# Side-chain swaps in a minibinder against a macro domain-containing protein

The target is a macro domain-containing protein.

Target sequence: MNAFHQDGSRPAADQIFVFGSNLSGIHGGGAARAAYDYYGAEWGVRGSVGMTGHCYAIPTKAEGITHTLDLDDIRVFIDAFVAYTKAHPNLKFFVTRVGCGLAGLKDEDIAPMFKGAVNCDFAEEWKPYLE

Starting binder sequence: QSRDERLKDVQLDSNEDFKNDLEDKLKNKGGELSDKEKARYRHQIKLIEETMEKIEGSDDVEEQKEFIFDLYDELERQ

Folding the sequences together gives this model.
Amino acid sequence: MNAFHQDGSRPAADQIFVFGSNLSGIHGGGAARAAYDYYGAEWGVRGSVGMTGHCYAIPTKAEGITHTLDLDDIRVFIDAFVAYTKAHPNLKFFVTRVGCGLAGLKDEDIAPMFKGAVNCDFAEEWKPYLE
Amino acid sequence: QSRDERLKDVQLDSNEDFKNDLEDKLKNKGGELSDKEKARYRHQIKLIEETMEKIEGSDDVEEQKEFIFDLYDELERQ
Repeated sequence: MNAFHQDGSRPAADQIFVFGSNLSGIHGGGAARAAYDYYGAEWGVRGSVGMTGHCYAIPTKAEGITHTLDLDDIRVFIDAFVAYTKAHPNLKFFVTRVGCGLAGLKDEDIAPMFKGAVNCDFAEEWKPYLE
Repeated sequence: QSRDERLKDVQLDSNEDFKNDLEDKLKNKGGELSDKEKARYRHQIKLIEETMEKIEGSDDVEEQKEFIFDLYDELERQ
């Protein structure tokens, strides 16, 4: 079953940190900087998708930091994450509000895409969209 | 090409793309932007250009990352 964390919480040691990335892997700010600073995300890996260090990267921005991907493109990456959680039932995930920080996306547009993910700890703001 | 040279190129290319996106907004959406918004975009472009010059002049990957962190910190203040 999925859980919900309060704002400001940190992932437990066995939780994979799920964050919004850009396609260049330049983790300069926001959750991506935390992923780089604390959870082993690799710097400058072109594509920056999926498992990296103790993290899972979901692209929400193109190369650079200003161009937010279309929701249809982001959905493809989120669908891959959801499938990944089902394929790896022993893994646990701490999911940030992917895309809702610097990428400027709305919780109402992004959160429902995560329906079906397992062993996830989502932001409490996403609870109305995932229950 | 060494790993360090590849990372320098990726960082410069990413910032070039960032700059080009802002320049496109000024060119293509200028009629929709206030004078204040235009000035903010021009300031951000200048910060990116200065950061790229610092990266180009550095052979130390960790120093290059610090320049990028400083850029993002300043942009978040905007």

All structures here are computed, and every outcome comes from comparing predicted interfaces rather than from measurement.

## Aspartate 13 to glutamate

Problem. If the binder carried the swap aspartate 13 to glutamate, would its predicted binding get stronger?

Solution. No, predicted binding stays about the same. On the binder's first helix, Asp13 only grazes the target's Arg46, while the longer glutamate forms a salt bridge with it. The bridge brings no clear benefit, perhaps because water competes for both charges. The starting design remains the current lead.

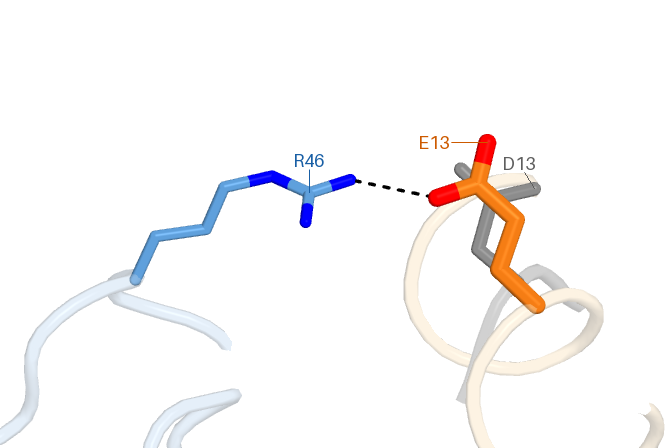
Aspartate 13 to glutamate beside the target's Arg46, with the old side chain gray, the new one orange and target residues blue. Throughout, dashed lines are the polar contacts of just the one model drawn; a bond that most other predictions lack is treated as absent in the text.

## Phenylalanine 69 to threonine, tyrosine 72 to glycine

Problem. Would you estimate that swapping phenylalanine 69 to threonine and tyrosine 72 to glycine strengthens, weakens or preserves binding?

Solution. It weakens binding, by this prediction. From the binder's third helix, Phe69 lies against the target's Gly28, Arg33, Tyr36 and Trp43, and Tyr72 against its Gly28 and Ile65. The variant cannot be placed reliably on the target. Losing two broad rings is a plausible cause, though their effects cannot be separated here.

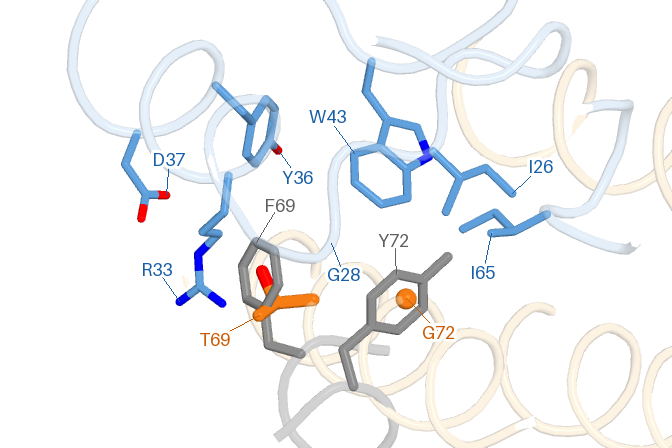
Phenylalanine 69 to threonine and tyrosine 72 to glycine, near the target's Gly28, Arg33, Tyr36, Trp43 and Ile65.

## Leucine 7 to lysine, lysine 65 to serine, glutamate 76 to leucine

Problem. Does swapping leucine 7 to lysine, lysine 65 to serine and glutamate 76 to leucine reduce the binder's predicted affinity?

Solution. Yes, predicted affinity decreases. In the current lead, Leu7 rests on the target's Trp43 and Gly44. The binder's Lys65 hydrogen bonds to the target's Tyr36 and lies against both Tyr36 and Trp43, while its Glu76 only skims the target. The variant has no dependable modelled position, and no single swap can be blamed.

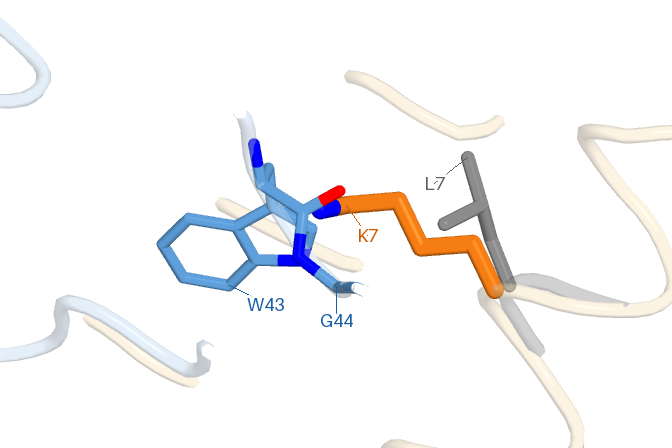
Leucine 7 to lysine near the target's Trp43 and Gly44, with the variant overlaid on the earlier design's pose.

## Lysine 65 to tryptophan

Problem. Could lysine 65 to tryptophan boost the binder's modelled hold on the target?

Solution. No, it is expected to reduce binding. Lysine offers a slender hydrocarbon stem to the target's Tyr36 and Trp43, plus an amine that hydrogen bonds to Tyr36. A bulky, rigid tryptophan probably cannot reproduce that arrangement, although the variant's placement is too uncertain to show its contacts.

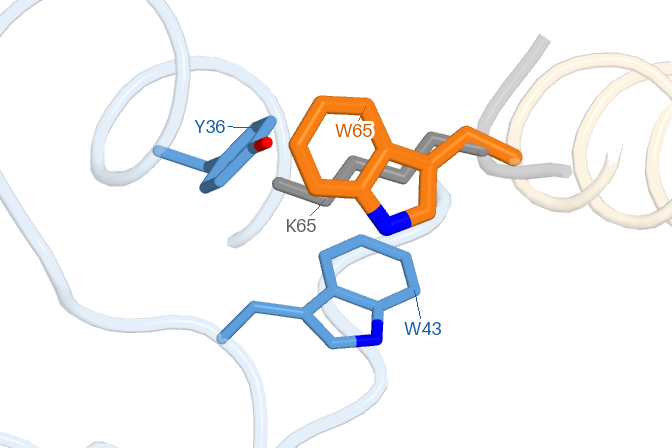
Lysine 65 to tryptophan beside the target's Tyr36 and Trp43.

## Phenylalanine 69 to histidine

Problem. How does phenylalanine 69 to histidine look for binding?

Solution. Poor; predicted binding deteriorates, and no trustworthy complex emerges. Histidine keeps a flat ring but is smaller and more polar. This lone swap suggests that the patch formed by the target's Gly28, Arg33, Tyr36 and Trp43 prefers a hydrophobic ring. The starting design is still the current lead.

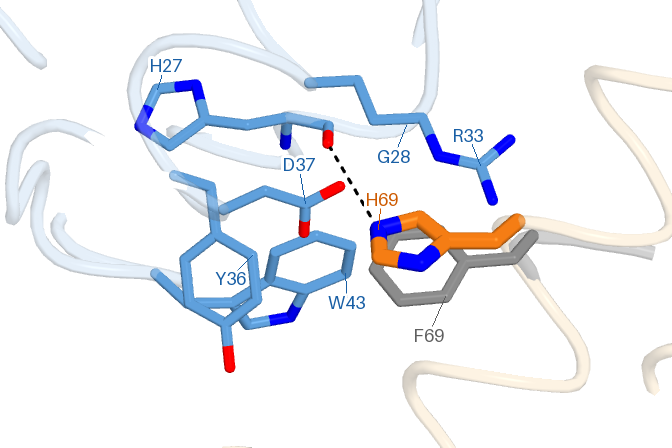
Phenylalanine 69 to histidine among the target's Gly28, Arg33, Tyr36 and Trp43.

## Aspartate 17 to phenylalanine, leucine 75 to isoleucine

Problem. If the binder carried aspartate 17 to phenylalanine and leucine 75 to isoleucine, would its predicted binding get stronger?

Solution. Yes, it is predicted to get stronger. On the first helix, the binder's Asp17 holds a negative charge near the target's negative Glu63, whereas Phe17 packs against that residue. On the third helix, Leu75 brushes the target's Ile65, and Ile75 makes no consistent contact. Trading repulsion for packing is the likelier explanation, but neither swap is tested alone. Both carry forward in the current lead.

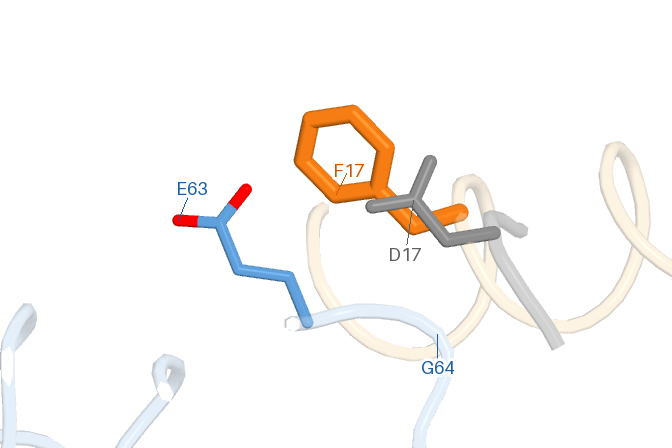
Aspartate 17 to phenylalanine beside the target's Glu63 and Gly64.

## Leucine 7 to isoleucine

Problem. Does leucine 7 to isoleucine reduce the binder's computed affinity?

Solution. No, computed affinity increases. The binder's Leu7, on the first helix, sits against the target's Trp43 and Gly44, while Ile7, which branches closer to the backbone, only grazes Trp43. These sparser contacts do not explain the gain. The variant becomes the current lead.

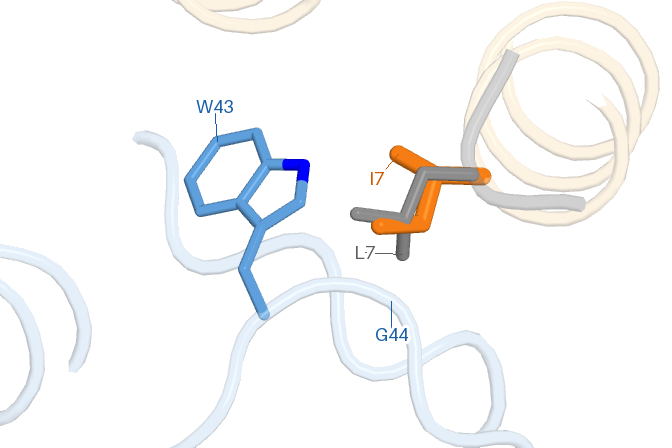
Leucine 7 to isoleucine beside the target's Trp43 and Gly44.

## Lysine 25 to tyrosine, phenylalanine 69 to arginine

Problem. Could lysine 25 to tyrosine with phenylalanine 69 to arginine boost predicted binding?

Solution. No, the pair is expected to reduce it. The binder's Arg69 forms a salt bridge with the target's Asp37, and both packs against its Arg33 and makes a backbone hydrogen bond there. However, this brings two positive charges together and gives up the packing on the target's Gly28, Tyr36 and Trp43. The new polar contacts may not repay the lost ring. The swap at binder position 25, which loses a light touch on the target's Thr66, could also contribute.

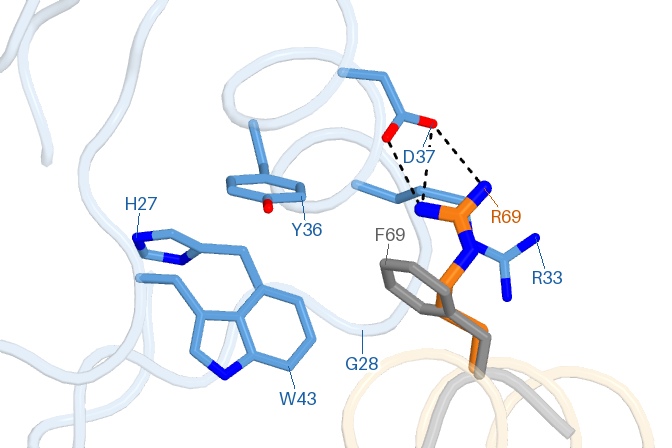
Phenylalanine 69 to arginine among the target's Arg33, Tyr36, Asp37 and Trp43.

## Isoleucine 7 to methionine, aspartate 21 to threonine, phenylalanine 69 to serine

Problem. How do isoleucine 7 to methionine, aspartate 21 to threonine and phenylalanine 69 to serine look for binding?

Solution. Very poor; predicted binding deteriorates sharply. The swaps replace the binder's Ile7 near the target's Trp43, the aspartate that hydrogen bonds to the target's Thr66, and the Phe69 ring. A small, polar serine is unlikely to cover that ring's patch, but the complex is uncertain and the loss cannot be divided among the swaps.

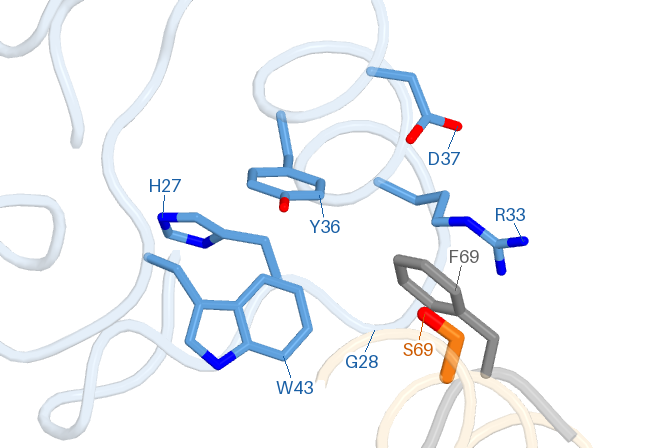
Phenylalanine 69 to serine among the target's Gly28, Arg33, Tyr36 and Trp43.

## Valine 10 to serine, lysine 65 to glutamate

Problem. If the binder carried valine 10 to serine and lysine 65 to glutamate, would its modelled binding get stronger?

Solution. No, modelled binding weakens greatly instead. In the current lead, Val10 nestles among the target's loop residues Ser24, Ile26, Gly44 and Arg46. Serine offers less nonpolar surface, and glutamate shortens the side chain facing the target's Tyr36 and Trp43 while reversing its charge. Either could matter, and the variant gives no reliable contacts to decide between them.

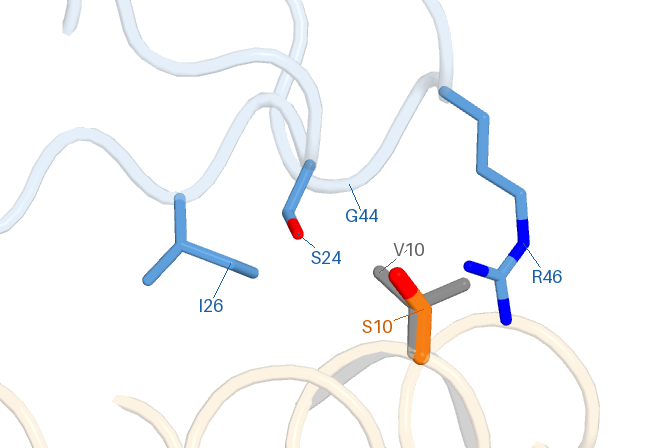
Valine 10 to serine near the target's Ser24, Ile26, Gly44 and Arg46, overlaid on the earlier design's pose.

## Phenylalanine 17 to isoleucine, lysine 65 to arginine, phenylalanine 69 to isoleucine

Problem. By your best estimate, does swapping phenylalanine 17 to isoleucine, lysine 65 to arginine and phenylalanine 69 to isoleucine strengthen, weaken or preserve binding?

Solution. It weakens binding severely, by this prediction, and leaves the binder's placement unresolved. Each swap keeps its chemical class, hydrophobic or positive, but changes the shape presented to the target's Glu63 or to its Tyr36 and Trp43. Shape therefore seems to matter at one or more of these positions.

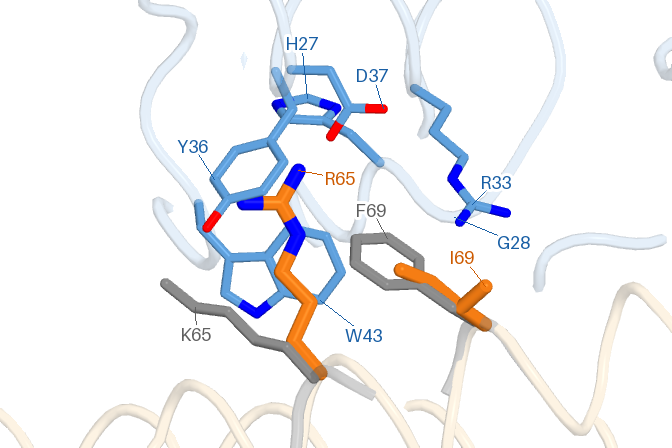
Phenylalanine 69 to isoleucine and lysine 65 to arginine near the target's Arg33, Tyr36 and Trp43, overlaid on the earlier design's pose.

## Phenylalanine 18 to tyrosine, isoleucine 68 to methionine

Problem. Do phenylalanine 18 to tyrosine and isoleucine 68 to methionine reduce predicted affinity?

Solution. No, predicted affinity seems steady. The binder's Phe18 contacts the target's Ile65 and Thr66, and Tyr18 keeps only Ile65. The binder's Met68 covers the target's Ile26 and Trp43, as isoleucine does.

Elsewhere, the binder's Asp21 trades its hydrogen bond to the target's Thr66 for packing, Tyr72 gains the target's Ile26, and Glu76 loses the target's Leu102. These shifts may roughly cancel. Neither swap is kept.

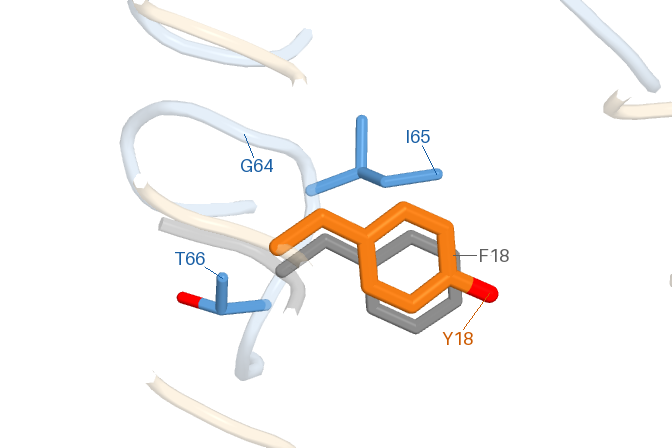
Phenylalanine 18 to tyrosine beside the target's Gly64, Ile65 and Thr66.

## Isoleucine 7 to glutamine

Problem. Could isoleucine 7 to glutamine boost the binder's computed affinity?

Solution. No, it is predicted to reduce binding. Both side chains only brush the target's Trp43, so the contacts leave the difference unexplained. A nonpolar side chain may simply suit this spot better than an amide. The current lead keeps Ile7.

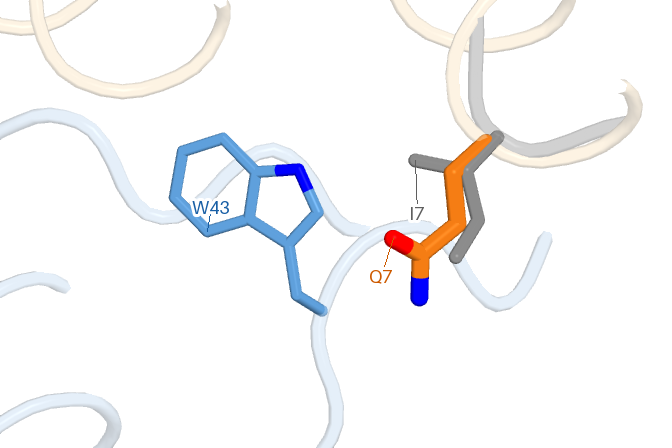
Isoleucine 7 to glutamine beside the target's Trp43.

## Isoleucine 68 to tryptophan

Problem. How does isoleucine 68 to tryptophan look for binding?

Solution. Poor; modelled binding declines. On the binder's third helix, Trp68 retains the contacts with the target's Ile26 and Trp43 and adds its Ile65. The binder's Ser14 gains a hydrogen bond to the target's Ser24, and Tyr72 reaches the target's Gly29, but Val10 loses the target's Ile26. Since methionine appears tolerated here, the much bulkier ring may disturb neighboring packing despite touching more of the target.

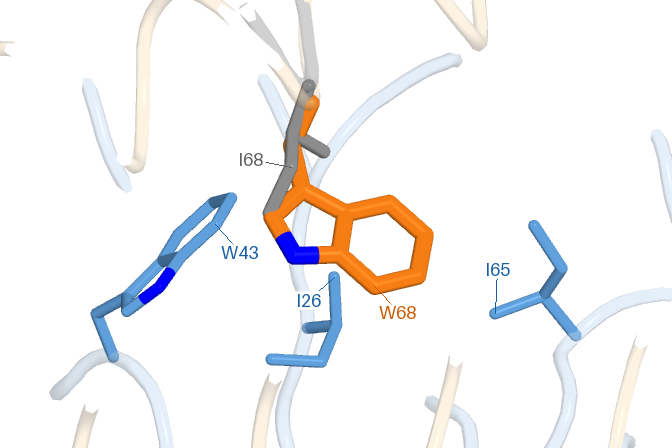
Isoleucine 68 to tryptophan among the target's Ile26, Trp43 and Ile65.

## Phenylalanine 18 to tyrosine, aspartate 21 to threonine, lysine 65 to methionine

Problem. If the binder carried phenylalanine 18 to tyrosine, aspartate 21 to threonine and lysine 65 to methionine, would predicted binding get stronger?

Solution. No, predicted binding becomes far weaker, with no convincing arrangement on the target. The binder's Tyr18 appears tolerated in an earlier variant, so suspicion falls on the other swaps, without proof. They replace the side chains that hydrogen bond to the target's Thr66 and Tyr36, and methionine, though shaped much like lysine, lacks its amine. The current lead is unchanged.

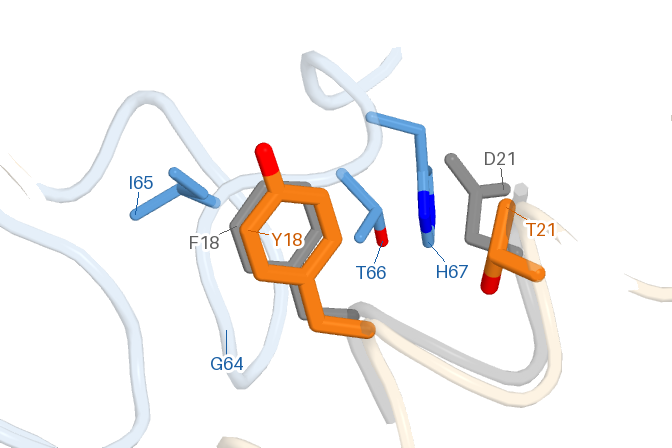
Phenylalanine 18 to tyrosine and aspartate 21 to threonine beside the target's Gly64, Ile65, Thr66 and His67.

## Phenylalanine 18 to methionine, histidine 43 to aspartate, methionine 52 to glutamine

Problem. Would you estimate that swapping the binder's phenylalanine 18 to methionine, histidine 43 to aspartate and methionine 52 to glutamine strengthens, weakens or preserves binding?

Solution. It strengthens binding greatly, by this prediction. The binder's Met18 keeps the contacts with the target's Ile65 and Thr66 and adds Gly64. Nearby, the binder's Ser14 gains hydrogen bonds to the target's Ser24 and the backbone of Gly64, and its Leu22 settles against the target's Thr66.

Flexible methionine may let the first helix fit this target loop more closely. Binder positions 43 and 52, on the second helix, make no consistent target contact before or after, but could contribute indirectly. All three swaps enter the current lead.

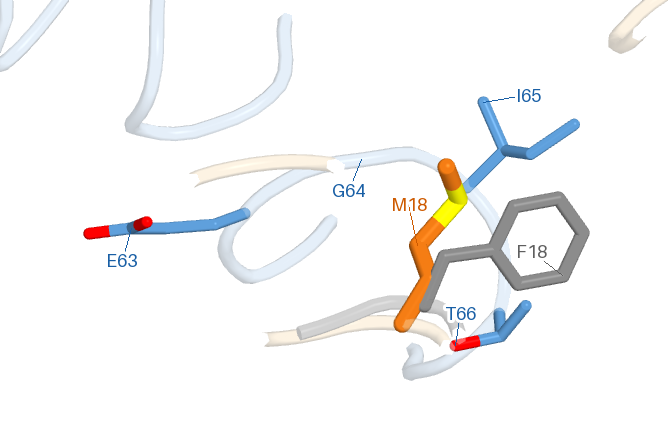
Phenylalanine 18 to methionine beside the target's Glu63, Gly64, Ile65 and Thr66.

## What the predictions favor

This last variant is the best overall, with predicted binding far better than the start's. It carries Ile7, Phe17, Met18, Asp43, Gln52 and Ile75.

Final binder sequence: QSRDERIKDVQLDSNEFMKNDLEDKLKNKGGELSDKEKARYRDQIKLIEETQEKIEGSDDVEEQKEFIFDLYDEIERQ

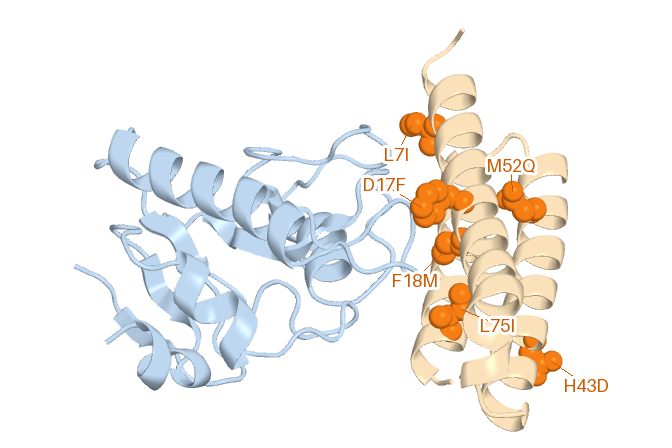
The final complex, with the target pale blue, the binder pale orange and side chains that differ from the start as orange spheres.

On the binder's third helix, the predictions favor lysine at 65 and a hydrophobic phenylalanine ring at 69, both against the target's Tyr36 and Trp43. Every variant that replaces either fares worse, including a lone swap at each. Binder position 68 suits a medium-sized hydrophobic side chain, and Tyr72 extends the packing over the target's Ile26, Gly28 and Ile65.

On the first helix, the predictions favor isoleucine at 7 over leucine or glutamine. Evidence from combined swaps also points to a compact nonpolar valine at 10, phenylalanine at 17 against the target's Ala62 and Glu63, and flexible methionine at 18 along its Gly64 to Thr66. Polar contacts surround this packing in the final model. The binder's Gln11, Ser14 and Asp21 supply hydrogen bonds, and its Asp13 forms a salt bridge with the target's Arg46 without being lengthened.

The predictions argue against polar replacements at binder position 69, tryptophan at 65 or 68, and probably a negative charge facing the target's Glu63. They favor side chains that fit the target's surface, and an added contact alone does not guarantee a gain.